# Reading a VapC Toxin Surface, One Mutant at a Time

The target is a bacterial type II toxin-antitoxin system VapC family toxin.

Target sequence: MNKGMLVDSDVLIDFLRGEEKAVSLFRRMQDSIVFSAISVAEIYAGTRGENEETEVNRLFSTFTVFPVTGEVARKAGEWIRKYRASHSMEIPDALIGATCLVNKLELVTLNTKHYPMFPGLKPPYTKLGMKHGS

Starting binder: MKKKKEKKKKAIEIAKELISALKNEDEDDEEVFEKYREFNKENPDFIFYMARLIVLYLNFREKRKNSIDEEELDELDEKFDEALKEIEEEE

Predicted complex (target, then binder):
Amino acid sequence: MNKGMLVDSDVLIDFLRGEEKAVSLFRRMQDSIVFSAISVAEIYAGTRGENEETEVNRLFSTFTVFPVTGEVARKAGEWIRKYRASHSMEIPDALIGATCLVNKLELVTLNTKHYPMFPGLKPPYTKLGMKHGS
Amino acid sequence: MKKKKEKKKKAIEIAKELISALKNEDEDDEEVFEKYREFNKENPDFIFYMARLIVLYLNFREKRKNSIDEEELDELDEKFDEALKEIEEEE
Repeated sequence: MNKGMLVDSDVLIDFLRGEEKAVSLFRRMQDSIVFSAISVAEIYAGTRGENEETEVNRLFSTFTVFPVTGEVARKAGEWIRKYRASHSMEIPDALIGATCLVNKLELVTLNTKHYPMFPGLKPPYTKLGMKHGS
Repeated sequence: MKKKKEKKKKAIEIAKELISALKNEDEDDEEVFEKYREFNKENPDFIFYMARLIVLYLNFREKRKNSIDEEELDELDEKFDEALKEIEEEE
């Protein structure tokens, strides 16, 4: 696990919905996929009962999930301060980015504008006509 | 009897179809993935269960591609069947 690909919540949600491009990405990345504890929190926040919580726990148990350490938190704070005026950087994105930096992971995300600290970052695929859930 | 048990059985059958297609080198992989997408639309409360089965399939698919020995393939197929049974038999 020296060189993992940290999959952001937006790509994980697409995978959970069965979106073809996200499923294809998971197929190609195989054992390289890792997640942030931030994504675990975001998915758990959307669960609707004990059965879903149990299944989410079982799903994440098959992956490496990186914690938010003091070092990650400090780095995220530095980036929020640096990019506050220009990018309205939010704590979850900063923490995800910092996790990638501290642990030498590649970031996989559709929201590349949220990660100005990673120049040249490109999304793994594009989506036409995005729909937001109610 | 339980719609929950029936939905789990349907999800397991989709995973079995994916493996069967892989073993037969069938070109209709996309047709089985359409069943996966339909299942998730019809059964939103089972999306995570289905995702676990798909992750299991993807891991097995990769291991199968790296095997060239029939004995290794038989062992992999047996391990997959065991894993699938364990997931189906969970609480």

Everything here, structures and outcomes alike, comes out of a structure prediction model; nobody has measured binding.

## 1. D29N, F48Y and R52I

The mutant with D29N, F48Y and R52I is a weaker predicted hit than the current lead, which at this point is the starting design. D29 sits on the binder's second helix, where its negative charge forms a salt bridge with the target's R27. N29 has no charge and only grazes the target's E20. On the third helix, Y48 keeps all the modelled contacts of F48, with L16, I43, E52, E55 and V56 of the target. Nearby, R52 pairs with the target's E55 and lies along R58 and L59; I52 still touches all three but can't form the salt bridge. The likeliest reason for the decline is the loss of two charge pairs, though the three mutations can't be separated. The starting design remains the lead.

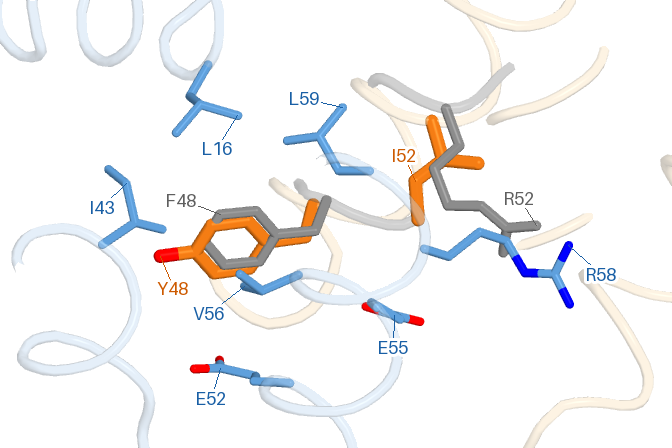
The F48Y and R52I mutations, with the old side chains in gray, the new ones in orange, and target residues L16, I43, E52, E55, V56, R58 and L59 in blue. In every panel, a dashed line is a polar contact in that particular model; a bond that most other predictions lack is treated as absent in the text.

## 2. I47F and R52V

In silico, the affinity of the I47F and R52V mutant declines relative to the current lead. Both positions are on the binder's third helix. I47 rests against the target's L16, and the larger F47 reaches R17 as well. V52 stays against E55, R58 and L59 of the target, but the salt bridge from R52 to E55 is gone. Elsewhere, the binder's D45 picks up a salt bridge with the target's R48, while E62 and E90 lose packing against Q30 and R58. A plausible reading is that the extra contact from F47 doesn't make up for the missing charge pair at 52. Neither mutation is carried forward.

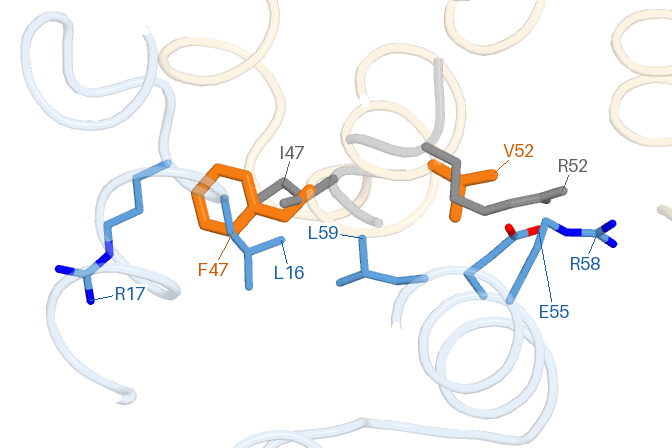
The I47F and R52V mutations beside target residues L16, R17, E55, R58 and L59.

## 3. A51H

For A51H, predicted binding to the target is much lower. This mutation is made alone, so the effect belongs to it. A51 is a small residue on the binder's third helix, resting against the target's L59. With histidine there, the model no longer settles on a reliable placement for the binder, so there are no new contacts to interpret. Size is the probable problem: histidine is far bulkier than alanine, and more polar, at a spot that faces a greasy leucine. A51 stays.

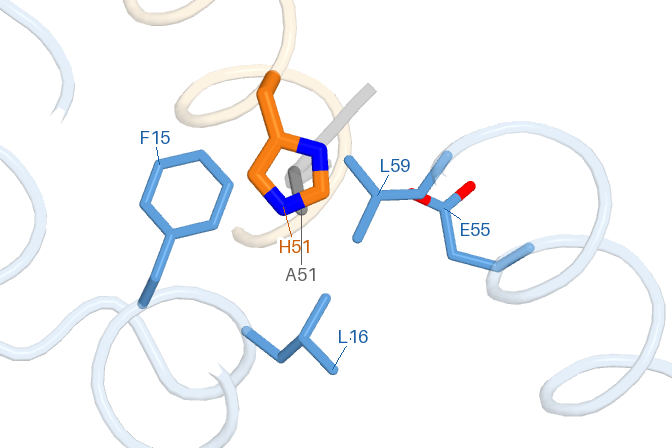
The A51H mutation beside target residues F15, L16, E55 and L59.

## 4. R37K

When R37K is introduced into the current lead, predicted binding to the target improves. This is another single mutation, on the binder's second helix. R37 lies against the target's G18 without a charged partner. K37 keeps the positive charge and forms a salt bridge with the target's E19. Two neighbors on the binder also gain contacts in the model: F33 now reaches the target's E20, and Y36 reaches F15. The new salt bridge is the simplest explanation for the gain. R37K is carried forward, and this mutant becomes the current lead.

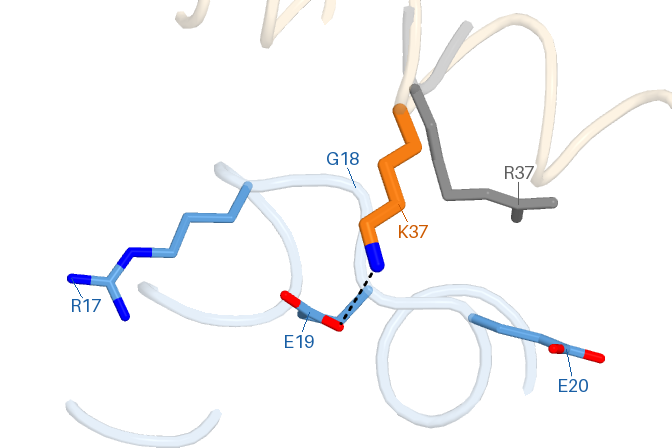
The R37K mutation beside target residues R17, G18, E19 and E20.

## 5. L58M

Scoring of L58M against the target places it level with the current lead, as far as the model can tell. L58 is on the binder's third helix, packed against the target's F26 and R27. M58 keeps both contacts and adds F15 and V23, and the backbone at 58 also hydrogen-bonds to the target's Q30. The longer list of contacts doesn't turn into a better prediction. Methionine is about as greasy as leucine but more flexible, which may be why the swap is neutral. L58 is kept.

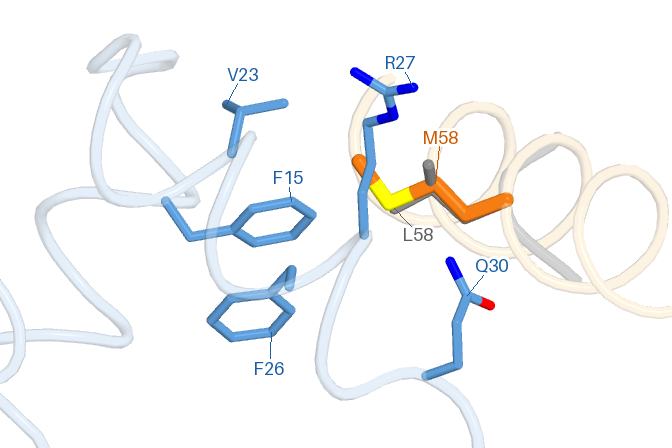
The L58M mutation beside target residues F15, V23, F26, R27 and Q30.

## 6. Y36F and P44I

The mutant with Y36F and P44I is a far weaker predicted hit than the current lead. Y36, on the binder's second helix, does two jobs: its side chain hydrogen-bonds to the backbone of the target's F15, and its ring packs against F15, G18 and V23. P44, in a loop, only brushes the target's E52. With both mutations in place, the model finds no dependable pose. Phenylalanine keeps the aromatic ring but lacks the hydroxyl, so the lost hydrogen bond is a reasonable suspect, though P44I may share the blame. Both positions revert.

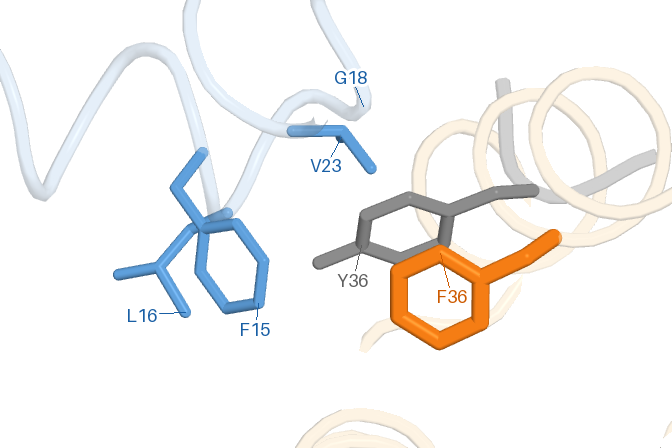
The Y36F mutation, laid onto the earlier design's pose, beside target residues F15, L16, G18 and V23.

## 7. L58V and E62Q

In silico, the affinity of the L58V and E62Q mutant declines relative to the current lead. Both residues are on the binder's third helix. L58 packs against the target's F26 and R27, whereas the shorter V58 touches only R27. Q62 still packs against the target's Q30, just as E62 does, but it has no negative charge. The lost contact with F26 suggests that valine is too small to fill the space leucine occupies, although E62Q could also contribute. Neither mutation is carried forward.

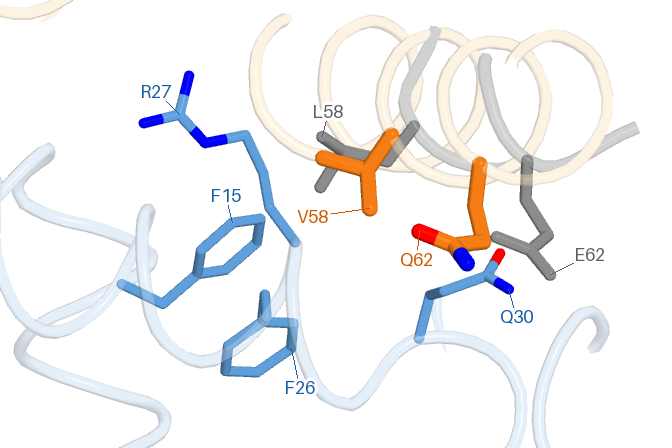
The L58V and E62Q mutations beside target residues F15, F26, R27 and Q30.

## 8. D26E, V55I and E86K

For the mutant with D26E, V55I and E86K, predicted binding to the target is higher. Only V55, on the binder's third helix, touches the target; it packs against F15 and F63, and I55 keeps both contacts. Positions 26 and 86 have no lasting contact before or after. Elsewhere, the binder's K8 gains a salt bridge with the target's E55, though it also sits near the positively charged R58, and L58 loses its contact with F26. Isoleucine is slightly larger and greasier than valine, which suits two phenylalanines, but the contacts can't show which of the three mutations matters. All three are carried forward in the new current lead.

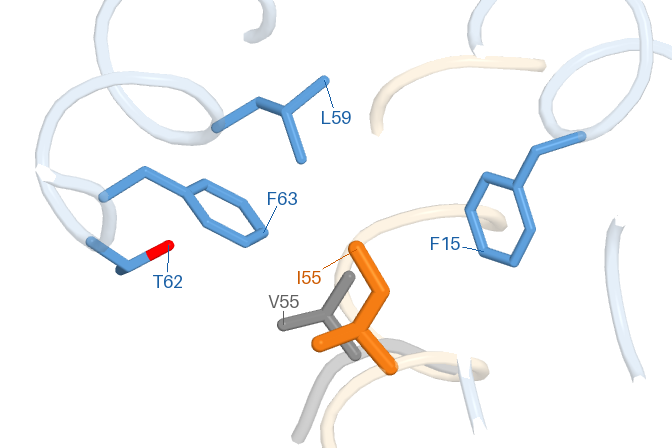
The V55I mutation beside target residues F15, L59, T62 and F63.

## 9. F48I, R52N and I55A

When F48I, R52N and I55A are introduced together into the current lead, predicted binding to the target declines sharply. All three positions face the target from the binder's third helix. F48 covers L16, I43, E52, E55 and V56; R52 pairs with E55 and packs on R58 and L59; I55 sits against F15 and F63. The model gives no trustworthy pose for the mutant, so the replacements can't be judged contact by contact. Each one is smaller than the residue it replaces, and the combined loss of bulk probably hurts. The lead is unchanged.

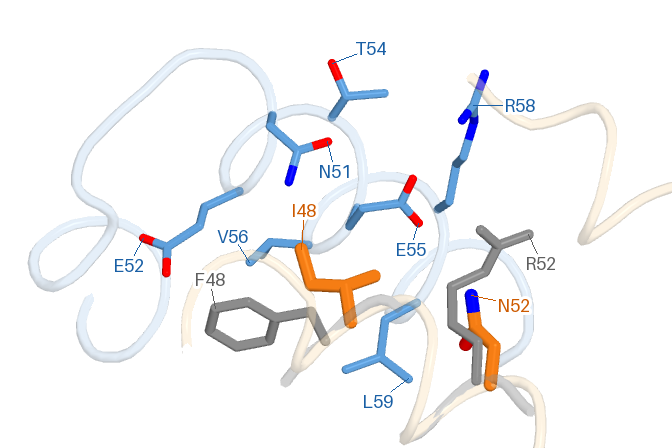
The F48I and R52N mutations, laid onto the earlier design's pose, beside target residues N51, E52, T54, E55, V56, R58 and L59.

## 10. K37F and K63M

Scoring of the K37F and K63M mutant against the target places it far below the current lead in predicted binding. K37 is on the binder's second helix, and in the current model it sits at the edge of contact with the target's R17, G18 and E19. K63, on the third helix, just reaches Q30. The mutant has no well-defined predicted pose. Phenylalanine can't offer a positive charge to the acidic E19, which may explain part of the drop, but K63M could also play a role. Both lysines stay.

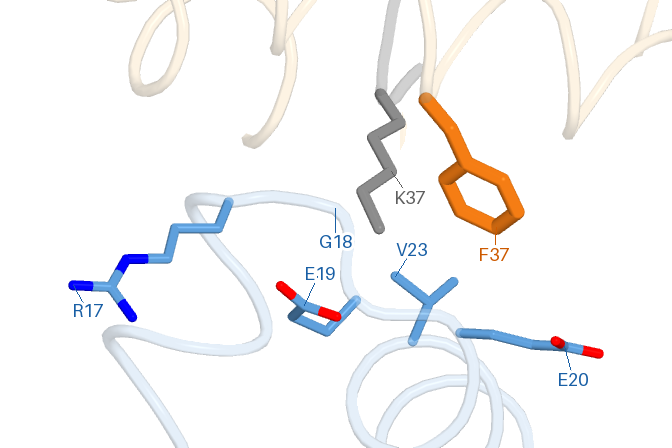
The K37F mutation beside target residues R17, G18, E19, E20 and V23.

## 11. F48M and E62M

The mutant with F48M and E62M is a far weaker predicted hit than the current lead. This time the model does place the binder, so the changes can be followed. On the third helix, F48 spans L16, I43, E52, E55 and V56 of the target, while M48 keeps only L16, E55 and V56. E62 forms a salt bridge with the target's R27 and packs on Q30; M62 packs on Q30 and D31 but can't pair with R27. The mutant probably suffers from losing both aromatic coverage and a charge pair, in proportions that can't be told apart. Neither mutation is kept.

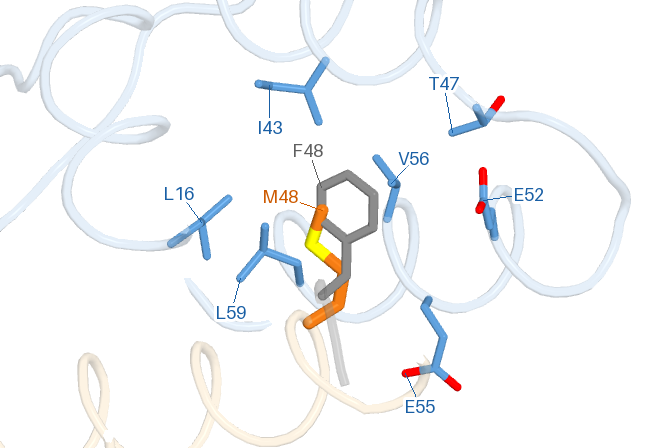
The F48M mutation beside target residues L16, I43, T47, E52, E55, V56 and L59.

## 12. P44I, D45A and F48L

In silico, the affinity of the P44I, D45A and F48L mutant falls far below that of the current lead. P44 and D45 share a loop on the binder. P44 lightly touches the target's E52, and the backbone of D45 hydrogen-bonds to N51. F48 is the broad contact on the third helix, covering L16, I43, E52, E55 and V56. The model loses confidence in the pose altogether. Leucine is greasy but lacks the flat aromatic ring of phenylalanine, which may matter here, though the two loop mutations leave that open. The lead stands.

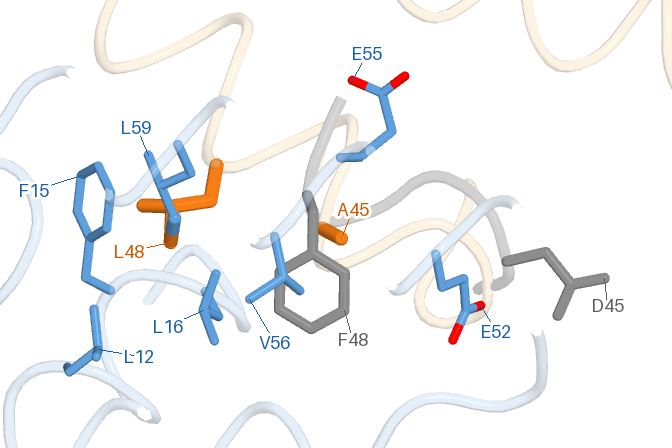
The D45A and F48L mutations beside target residues L12, F15, L16, E52, E55, V56 and L59.

## 13. Y36V and K37H

For the Y36V and K37H mutant, predicted binding to the target is much lower. These neighbors are on the binder's second helix. Y36 hydrogen-bonds to the backbone of the target's F15 and packs on F15, G18 and V23; V36 keeps no steady contact at all. H37 does gain something, a side-chain hydrogen bond to the backbone of the target's G18. Farther away, the binder's K8 loses its salt bridge with E55. Valine has neither a ring nor a hydroxyl, so the emptied contact at 36 is the likelier cause, but K37H can't be cleared. Both mutations are dropped.

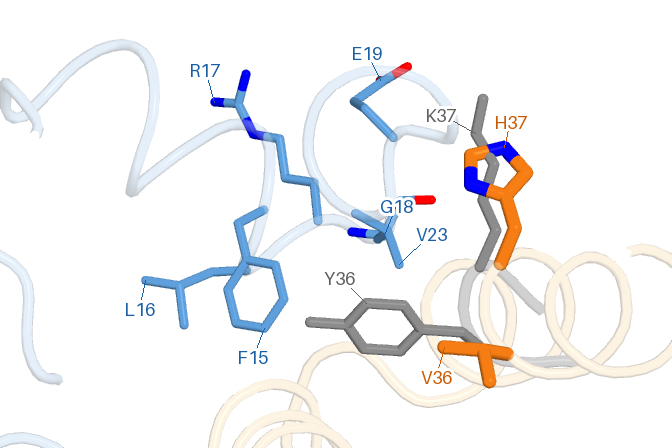
The Y36V and K37H mutations beside target residues F15, L16, R17, G18, E19 and V23.

## 14. P44R, L58E and E91Y

When P44R, L58E and E91Y are introduced into the current lead, predicted binding to the target declines steeply. L58 is the central contact of the three, packed from the binder's third helix against the target's V23 and R27. P44 and E91 lie in loops and only skim E52 and R58. No reliable pose emerges for the mutant. Glutamate could in principle attract R27, but it puts a charge against the greasy V23, a probable penalty. The other two mutations may add to it. The lead keeps P44, L58 and E91.

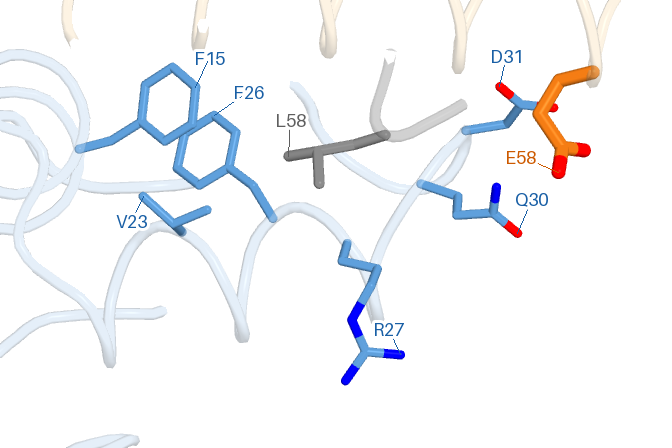
The L58E mutation, laid onto the earlier design's pose, beside target residues F15, V23, F26, R27, Q30 and D31.

## 15. K37H, Y49N and E91M

Scoring of the K37H, Y49N and E91M mutant places its predicted binding far below the current lead. K37 is close to the target's R17, G18 and E19 from the second helix. Y49 packs on the target's E55 from the third helix, and E91, near the end of the chain, comes close to R58. The model can't fix a pose for the mutant. Asparagine is much smaller than tyrosine and has no ring, so weaker packing on E55 is one possible reason, but three simultaneous mutations hide the main cause. None is carried forward.

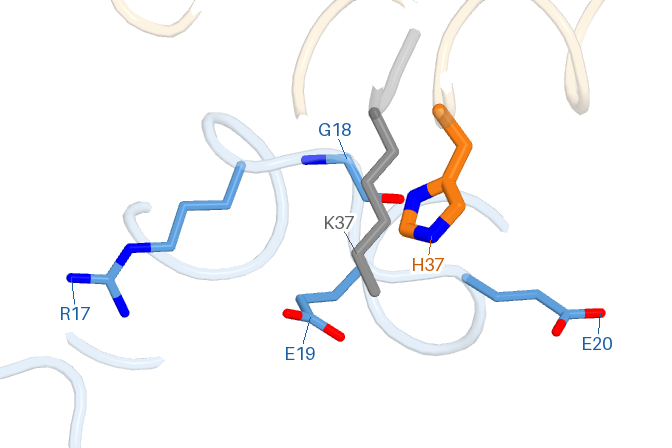
The K37H mutation beside target residues R17, G18, E19 and E20.

## 16. R52V, R61K and K65I

The mutant with R52V, R61K and K65I is a far weaker predicted hit than the current lead. All three positions are on the binder's third helix. R52 forms the salt bridge with the target's E55 and packs on R58 and L59. R61 and K65 have less to offer, since both put a positive charge near the target's positive R27. Removing the charge at 65 might be expected to help, yet the pose becomes unreliable. The loss of R52's charge is the most plausible culprit, without being isolated. The lead is unchanged.

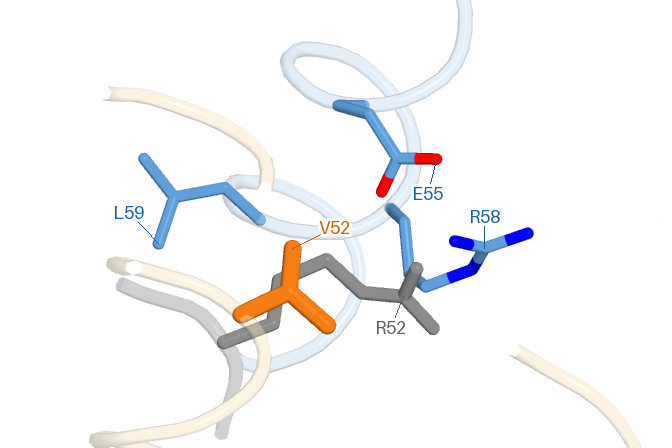
The R52V mutation beside target residues E55, R58 and L59.

## 17. Y49A, R52K and L58N

In silico, the affinity of the Y49A, R52K and L58N mutant drops far below that of the current lead. These positions, too, lie along the binder's third helix. Y49 packs on the target's E55, R52 pairs with E55 and covers R58 and L59, and L58 packs on V23 and R27. The mutant has no firm predicted pose. K52 keeps the positive charge, so charge loss can't explain this result. Alanine and asparagine both give up greasy bulk at 49 and 58, which may be the larger cost. All three mutations are discarded.

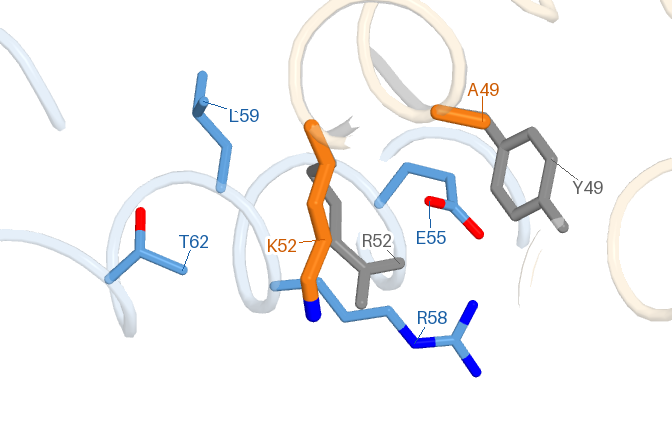
The Y49A and R52K mutations beside target residues E55, R58, L59 and T62.

## 18. E27D and E30K

For the E27D and E30K mutant, predicted binding to the target is higher. Neither E27, in a loop, nor E30, on the second helix, has a steady contact in the current lead, and neither replacement gains one. The only listed change is elsewhere: the binder's K65 is no longer close to the target's like-charged R27. In the starting design, E30 sits near the target's acidic E20, so swapping its charge to positive may ease a mild repulsion. That is a tentative reading, because the contacts don't really explain the gain. Both mutations are carried forward, and this mutant becomes the current lead.

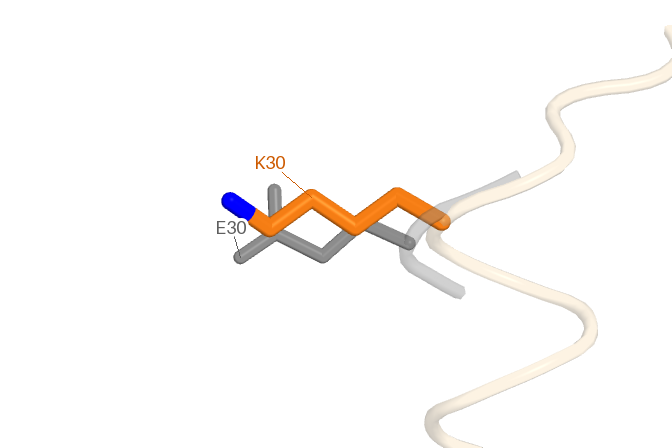
The E30K mutation, with no target residue close enough to be drawn.

## 19. K2S and D45E

When K2S and D45E are introduced into the current lead, predicted binding to the target declines sharply. K2, on the binder's first helix, has no steady contact before or after. D45, in a loop, forms a salt bridge with the target's R48, despite sitting near the acidic E52. E45 has the same charge on a longer side chain, but the salt bridge disappears and only a faint touch on E52 remains. The first helix also lets go: K4 loses its hydrogen bond to N51, and K8 its salt bridge with E55. The poorer fit of the longer acid is a likely factor, though K2S may contribute. Neither mutation is kept.

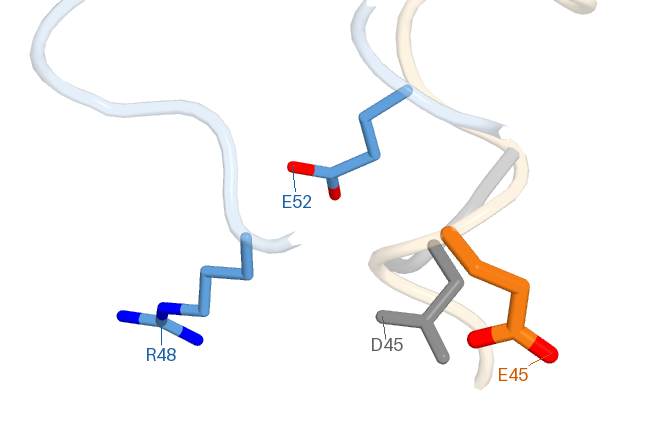
The D45E mutation beside target residues R48 and E52.

## The final design

The best design is the mutant from section 18. It carries D26E, E27D, E30K, R37K, V55I and E86K, and its predicted binding is far better than that of the starting design.

Final binder: MKKKKEKKKKAIEIAKELISALKNEEDDDKEVFEKYKEFNKENPDFIFYMARLIILYLNFREKRKNSIDEEELDELDEKFDEALKKIEEEE

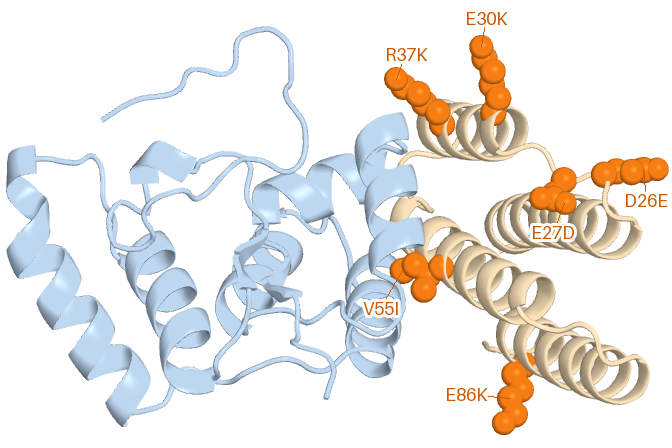
The whole final complex, with the target in pale blue, the binder in pale orange, and the side chains that differ from the start shown as orange spheres.

## What this target wants from a binder

The predictions favor a third helix that lays greasy bulk on the target and pins it with charge. Position 48 wants phenylalanine: Y, I, L and M all accompany weaker predictions, though never alone. Position 58 wants a greasy side chain of leucine's size. Methionine alone is neutral, while V, E and N appear in mutants that do worse. Position 55 suits isoleucine, and 51 should stay small, as A51H shows on its own. Position 52 favors arginine, which pairs with the target's E55; even lysine appears in a failing mutant, but in company.

On the second helix, Y36 seems to need both its ring and its hydroxyl, since F and V each coincide with a large drop. Lysine at 37 has the clearest support, because R37K improves the prediction alone, next to the target's E19. Acids at 29 and 62 suit the target's R27, and an aspartate at 45 suits R48, though the evidence for each comes from combined mutations.

What to avoid is bulk at 51, small or polar replacements at 48 and 58, and the loss of charges that have a partner on the target. Mutations away from the interface can also accompany gains, for reasons the contacts leave unexplained.